# Substitutions in a nanobody directed at acylphosphatase

Target, acylphosphatase from Paracoccaceae: MAAIIHERFVLSGDVGAPEFPAWIARHAARLGLQARMGPRSAGRLELTVGGPPDLVDAMELGCSLGPIGVWVETVDRESIGPEGARNVP

Starting nanobody (VHH): QVKLQESGGGLVQPGGSLRLSCASSVPISSFTAMGWYRQAPGKQRELVAGIKLFDITNYADSVKGRFTISRDDAKNTVFLQMNSLTTEDTAVYYCNAQEYRRGRFSSYWGQGTQVTVSS

Here is the predicted structure of the unmutated complex.
Amino acid sequence: MAAIIHERFVLSGDVGAPEFPAWIARHAARLGLQARMGPRSAGRLELTVGGPPDLVDAMELGCSLGPIGVWVETVDRESIGPEGARNVP
Amino acid sequence: QVKLQESGGGLVQPGGSLRLSCASSVPISSFTAMGWYRQAPGKQRELVAGIKLFDITNYADSVKGRFTISRDDAKNTVFLQMNSLTTEDTAVYYCNAQEYRRGRFSSYWGQGTQVTVSS
């Protein structure tokens, strides 16, 4: 029985590079996770991630490092309920 | 208890060079990233240069080609070599270190060192 958690990540820093959302999607795919992009700006990027807890932790570490041209200063995580996880098709 | 101590700031003429050092009380190999930020009067703190795992570096556009970040794990120290300085580089420079451990992201800051570029 595999547990699935849903979390919202808030990435702060120099995170507005246009290629970063696609990089995030590829990172999630490599881990077998679902990820959904939320609001973004030059200094802030939000996403939601669903999957097994250990893989969600791996997703966070990868996001904190990011690709060349991106600098993540902080990552904040919060658990989200089933309503938040279902709010997108 | 992580402590970061900056040194190497000072007064320098335009066109000159300075080397900043950030000494860590713990092995810097334990950090996922270290970097230099600066804050000029009336401005927000901004990243100047960063170094992540596998020695991947990031630089602000305004300092590319002039500044170089490097690390010496044996000395637990990160350096910022600053060349071709201009008055726009005048700021307090802060060392930052980031640690990711067991799902916990932690950030540590030094107290800052003043860099003043003026005739």
């Amino acid at each position: 029985m595999a547990a699935i958690i849903h979390e919202r990540f808030v990435l702060s820093g120099d995170v507005g590079a246009p290629e970063f959302p696609a990089w995030i999607a590829r990172h999630a795919a490599r881990l077998g996770l679902q990820a959904r992009m939320g609001p973004r700006s030059a200094g802030r990027l939000e996403l939601t991630v669903g999957g097994p807890p250990d893989l969600v932790d791996a997703m966070e570490l990868g996001c904190s490092l990011g690709p060349i041209g991106v600098w993540v200063e902080t990552v904040d995580r919060e658990s989200i309920g089933p309503e938040g996880a279902r709010n997108v098709p | 208890q992580v402590k970061l101590q900056e040194s190497g700031g000072g007064l320098v003429q335009p066109g000159g060079s300075l080397r900043l050092s950030c000494a860590s009380s713990v092995p810097i190999s334990s950090f996922t990233a270290m970097g230099w930020y600066r804050q000029a009067p009336g401005k927000q703190r901004e990243l100047v240069a960063g170094i992540k795992l596998f020695d991947i570096t990031n630089y602000a556009d305004s300092v590319k080609g002039r500044f170089t970040i490097s690390r010496d794990d044996a000395k637990n120290t990160v350096f910022l070599q600053m060349n071709s300085l201009t008055t726009e580089d005048t700021a307090v420079y802060y060392c930052n270190a980031q640690e990711y451990r067991r799902g916990r992201f932690s950030s540590y800051w030094g107290q800052g060192t003043q860099v003043t570029v003026s005739s």

All structures and effects on binding came from a predictive model's assessment of the interface, and none was measured. Residues are numbered sequentially along each chain, without an antibody scheme.

The site on the target comprised a helix (Asp57, Glu60, Leu61, Ser64, Leu65), a loop (Gly66 to Val70) and a strand beginning at Trp71. The nanobody, which served as the first reference, surrounded Trp71 with Ala33, Tyr37, Leu47, Lys52 and Asn58. Its CDR2 hydrogen-bonded to the loop backbone, while CDR3 spanned helix and strand.

Round 1. G50S, G103F and F105Y were made together. Gly50 had grazed target Trp71, Gly103 had grazed Glu60, and Phe105 had rested against Ser64, Glu73 and Thr74. The set was predicted to be highly damaging. No reliable complex emerged; crowding at either former glycine was a possible cause.

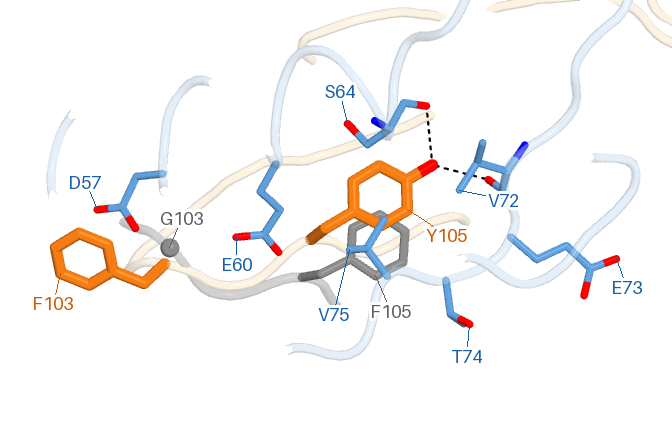
F105Y and G103F near target Glu60, Ser64 and Glu73, with old side chains in gray, new ones in orange and target residues in blue. Only one of the repeated predictions is pictured each time, with dashes for its possible hydrogen bonds; only those that persist from model to model count as bonds in the text.

Round 2. L53I, Q98H and F105V altered, respectively, a contact with target Leu65, hydrogen bonds to the Val72 and Glu73 backbone, and the packing against Ser64, Glu73 and Thr74. By the model, this variant was far more likely to bind, and it became the reference. Ile53 stayed on Leu65, His98 kept the Glu73 bond, and Val105 lay against the helix at Glu60 and Leu61. Binder Ile56 reached target Ile68, and binder Arg104 formed a salt bridge with Asp57, although near the like-charged Arg77. The smaller valine may have let CDR3 settle onto the helix, but no substitution was tested alone.

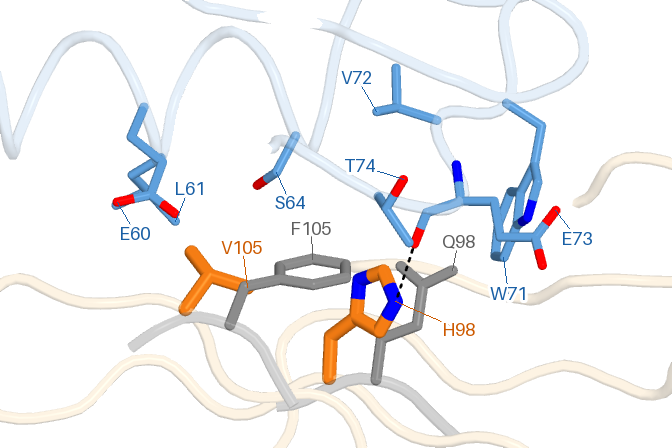
F105V and Q98H with target Glu60, Leu61, Ser64 and Glu73.

Round 3. H98L replaced the histidine bonded to the backbone of target Glu73. It was computed to be strongly unfavorable. The nanobody could not be placed with confidence, plausibly because a leucine side chain offers no hydrogen bond to the strand.

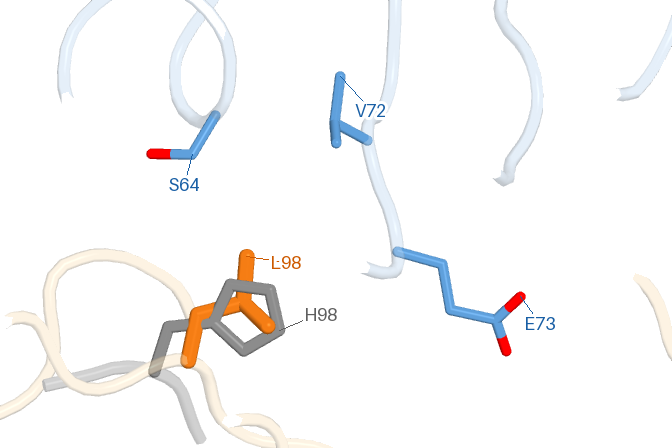
H98L with target Ser64, Val72 and Glu73.

Round 4. R101Y changed a CDR3 residue with no lasting target contact. It was predicted to be tolerated, with no clear gain, and was not retained. Tyrosine likewise found no steady partner.

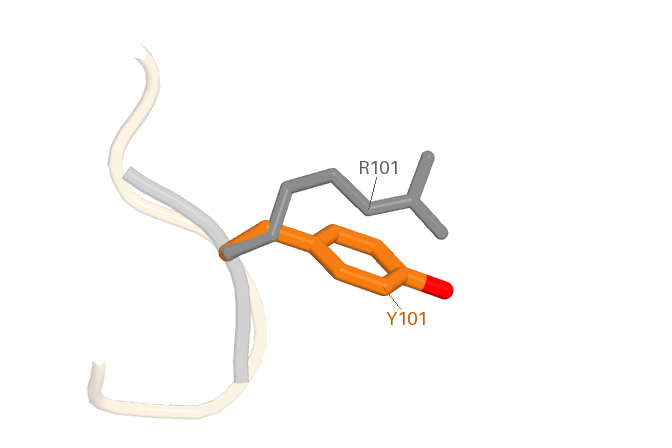
R101Y, with no target residue close enough to draw.

Round 5. D55G and Y100F changed an aspartate lacking stable target contacts and a tyrosine lying against target Leu61. The pair was predicted to improve binding and was carried forward. Phe100 remained on Leu61, binder Lys52 gained packing against Leu65, and the Val105 backbone hydrogen-bonded to target Glu60. The hydroxyl appeared dispensable beside a hydrophobic leucine, though either substitution could have supplied the gain.

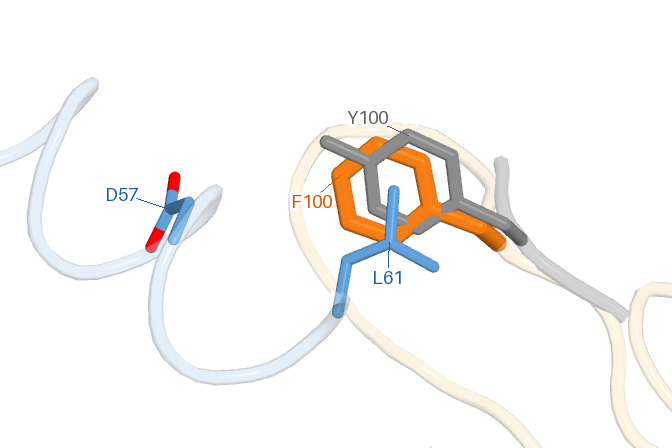
Y100F with target Asp57 and Leu61.

Round 6. T32R, A33P and I53V were combined. Thr32 had brushed target Leu61 and Leu65, Ala33 had met Trp71, and Ile53 had met Leu65. The variant was far inferior by the score and gave no dependable pose. A bulky charge near the leucines, proline strain in CDR1 or reduced packing might each have contributed.

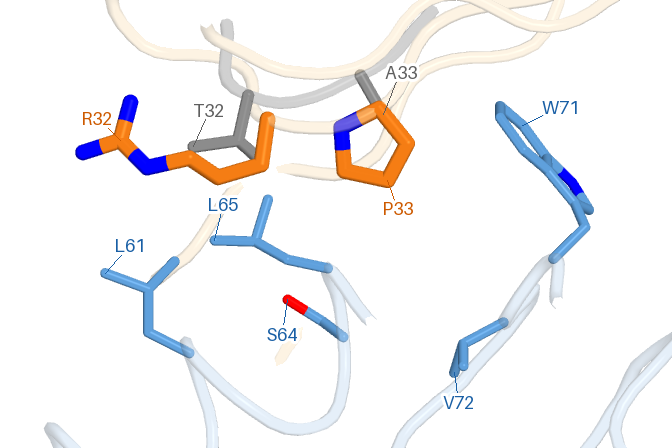
A33P and T32R with target Leu61, Leu65 and Trp71.

Round 7. F31L altered a CDR1 residue without a steady target partner. Predicted to be advantageous, it entered the reference. Leu31 had no such partner either, so the contacts did not explain the gain.

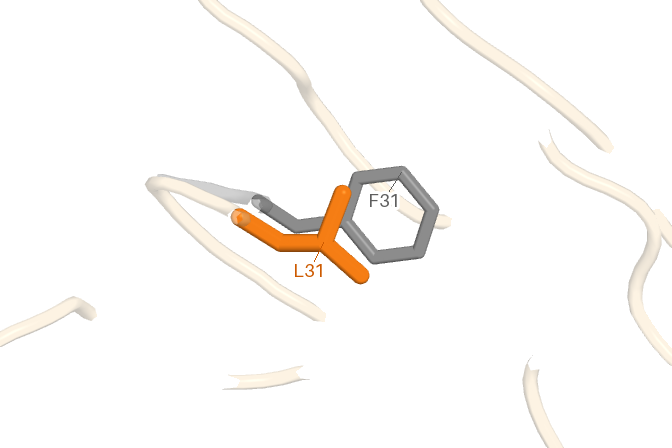
F31L, with no target residue within drawing range.

Round 8. I51T, N58Q and G103A came together. Asn58 had bonded to the backbone of target Val70 and leaned on Trp71; Ile51 had only grazed Trp71, and Gly103 had skirted Asp57, Glu60 and Arg77. The combination was predicted to impair binding severely. The longer Gln58 bonded to Gly69 instead, Ala103 pressed on Asp57, and binder Val105 lost its bond to Glu60. Added bulk at 58 or 103 may have disturbed the fit.

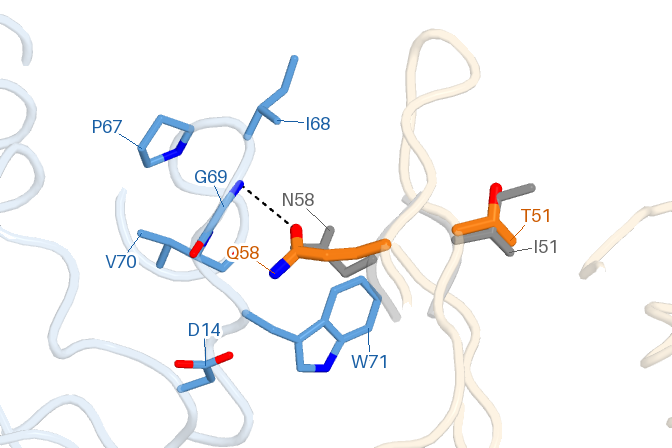
N58Q and I51T with target Gly69, Val70 and Trp71.

Round 9. G50S was now made alone, at the glycine lightly touching target Trp71. It left the nanobody far less likely to bind, by the model, and no reliable complex was found. The tryptophan ring probably needed the space that glycine leaves open, which could also account for round 1.

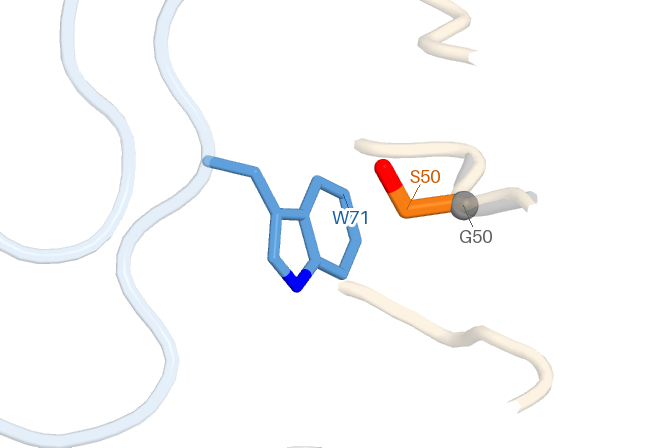
G50S beside target Trp71, with the variant laid onto the earlier pose.

Round 10. R101Y was repeated on the updated reference, where Arg101 still lacked a stable target contact. It was again computed to be about neutral and was not kept. Tyr101 added no lasting interaction.

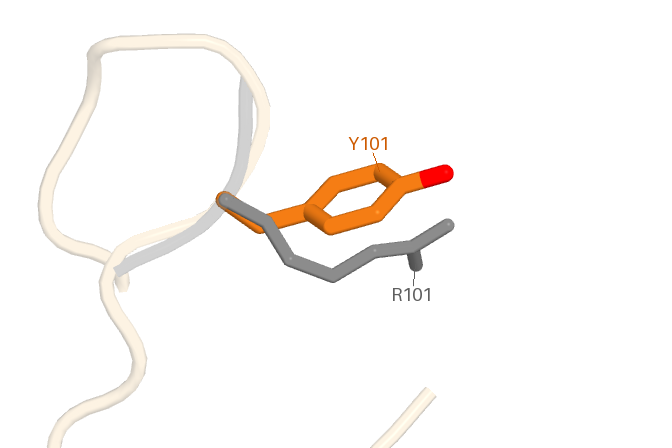
R101Y, with no target residue near enough to show.

Round 11. H98K replaced the histidine that lay against target Glu73 and bonded to its backbone. Lysine was predicted to be tolerated, leaving the reference unchanged. It preserved both interactions, suggesting that a hydrogen-bond donor mattered more here than the ring.

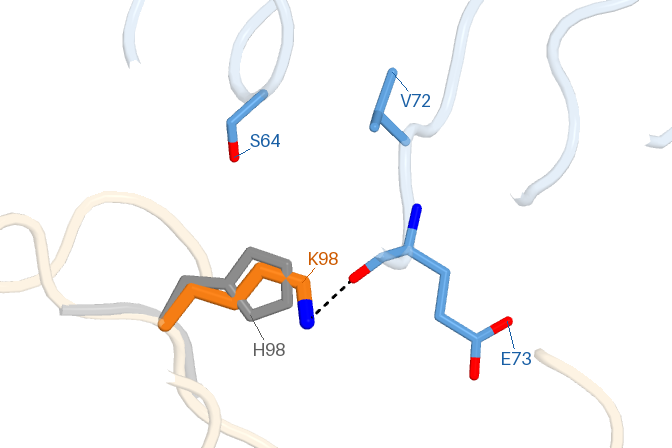
H98K with target Ser64, Val72 and Glu73.

Round 12. K52R, N58E and R104G altered several polar contacts. Lys52 had bonded to the backbone of target Leu65, Pro67 and Val70, Asn58 to that of Val70, and Arg104 had by now paired with Glu60. The result was computed to be highly unfavorable. Arg52 exchanged Val70 for Gly66, Glu58 bonded to Gly69, and the salt bridge disappeared. Either the altered hold on the loop or the lost charge pair could have been responsible.

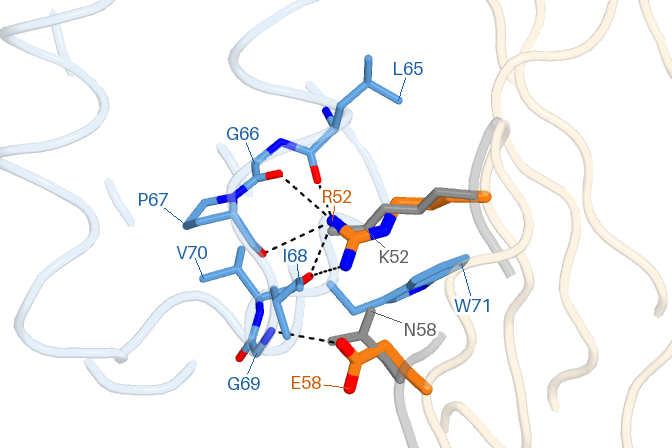
K52R and N58E with target residues Leu65 to Trp71.

Round 13. G103L and R104P replaced the glycine skirting target Asp57, Glu60 and Arg77, and the arginine paired with Glu60. By the score, the variant was far inferior. Leu103 lay against Asp57 and Arg77, but Pro104 scarcely reached Glu60, and binder Val105 left Ser64. The new packing apparently did not offset a lost salt bridge or a stiffer loop.

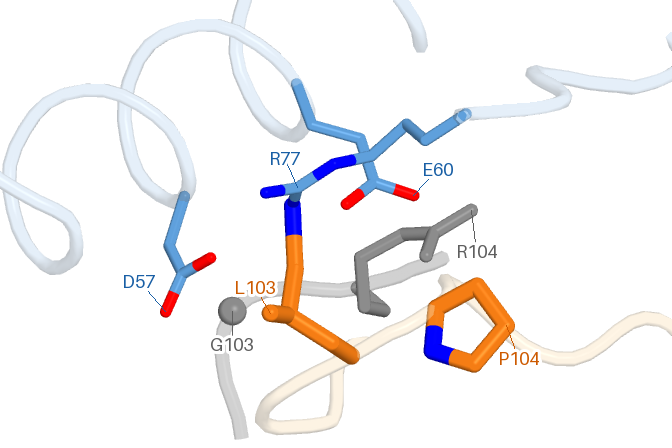
G103L and R104P with target Asp57, Glu60 and Arg77, the old binder laid onto the new pose.

Round 14. F100D and G103W changed the ring resting on target Leu61 and the same lightly contacting glycine. Together they were predicted to be severely damaging. The nanobody adopted a different pose, with Asp100 salt-bridged to target Arg30 and Trp103 grazing it. A carboxylate would suit Leu61 poorly, though the bulky tryptophan may also have displaced CDR3.

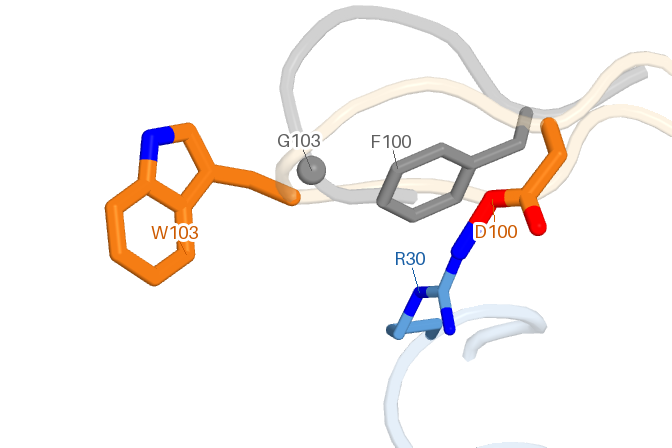
F100D and G103W with target Arg30, the old binder laid onto the new pose.

Round 15. M34V, G50I and K52L affected two residues in slight contact with target Trp71 and the lysine bonded to the loop backbone. They were predicted to impair binding greatly, and no pose could be trusted. Filling the space at 50 was a likely cause, given round 9, and leucine could not supply the lysine's hydrogen bonds.

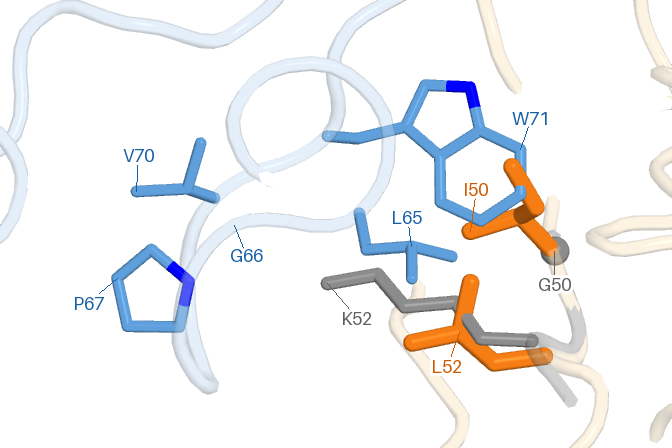
K52L and G50I with target Leu65, Pro67, Val70 and Trp71, the variant laid onto the earlier pose.

Round 16. S106H changed a CDR3 serine with no persistent target contact. It was computed to be favorable and was retained. The histidine also lacked a steady partner, leaving the gain unexplained.

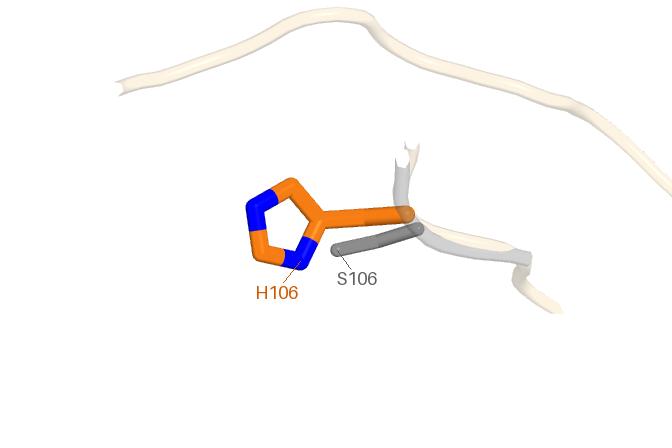
S106H, with no target residue close enough to appear.

Round 17. H98Y again replaced the histidine bonded to target Glu73. The model rated this variant far less likely to bind. The pose shifted, with Tyr98 bonding to target His27 and contacting target Ala58 and Leu61. Binder Ile56 lost Ile68, and Arg104 lost its salt bridge to Glu60. Tyrosine was probably too bulky to donate a bond in the original position.

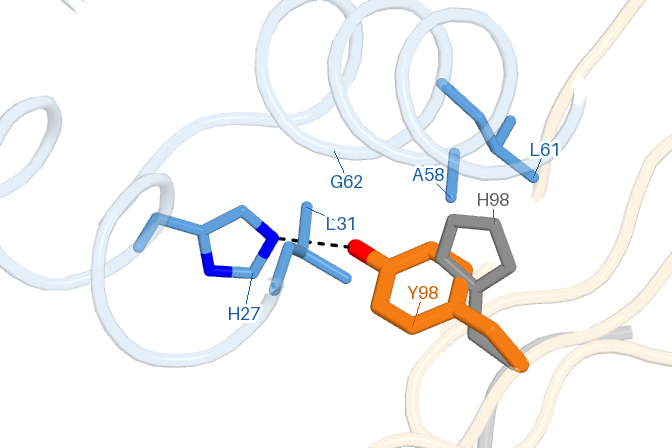
H98Y with target His27, Ala58 and Leu61, the old binder laid onto the new pose.

The best design was that of round 16, carrying F31L, L53I, D55G, Q98H, Y100F, F105V and S106H. It was far superior to the start by the score, and its interface was predicted with confidence.

Final sequence: QVKLQESGGGLVQPGGSLRLSCASSVPISSLTAMGWYRQAPGKQRELVAGIKIFGITNYADSVKGRFTISRDDAKNTVFLQMNSLTTEDTAVYYCNAHEFRRGRVHSYWGQGTQVTVSS

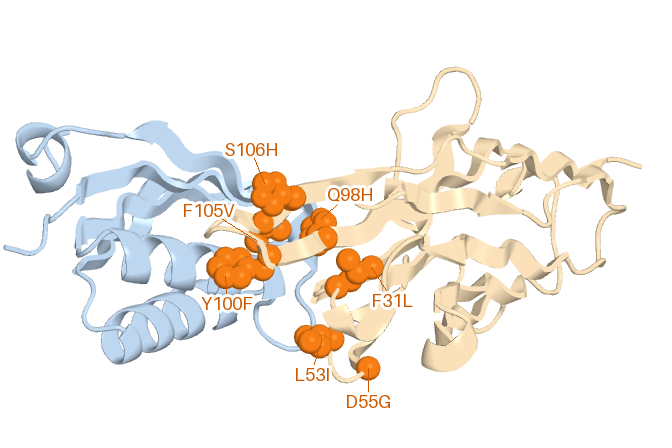
The final complex, with the target in pale blue, the binder in pale orange and side chains that differ from the start as orange spheres.

Against this target, the predictions favored enclosing Trp71 with binder Tyr37, Leu47 and Asn58, with glycine at 50 apparently leaving room for the ring. They also favored donors to the target backbone: lysine at 52 for the loop, and histidine or lysine at 98 for Glu73. On the helix, the preferred design placed hydrophobic Phe100 on Leu61, compact Val105 on Glu60, and positive Arg104 against Asp57 and Glu60. Binder Ile56 on Ile68 and a salt bridge from framework Arg45 to Glu73 completed the interface. Leu31 and His106 were favored without evident contacts.

The predictions argued most directly against serine at binder position 50 and leucine or tyrosine at 98. Enlarging Gly103, placing a charge at 100, or replacing Lys52, Asn58 or Arg104 also appeared unfavorable, although these changes were tested only in combinations.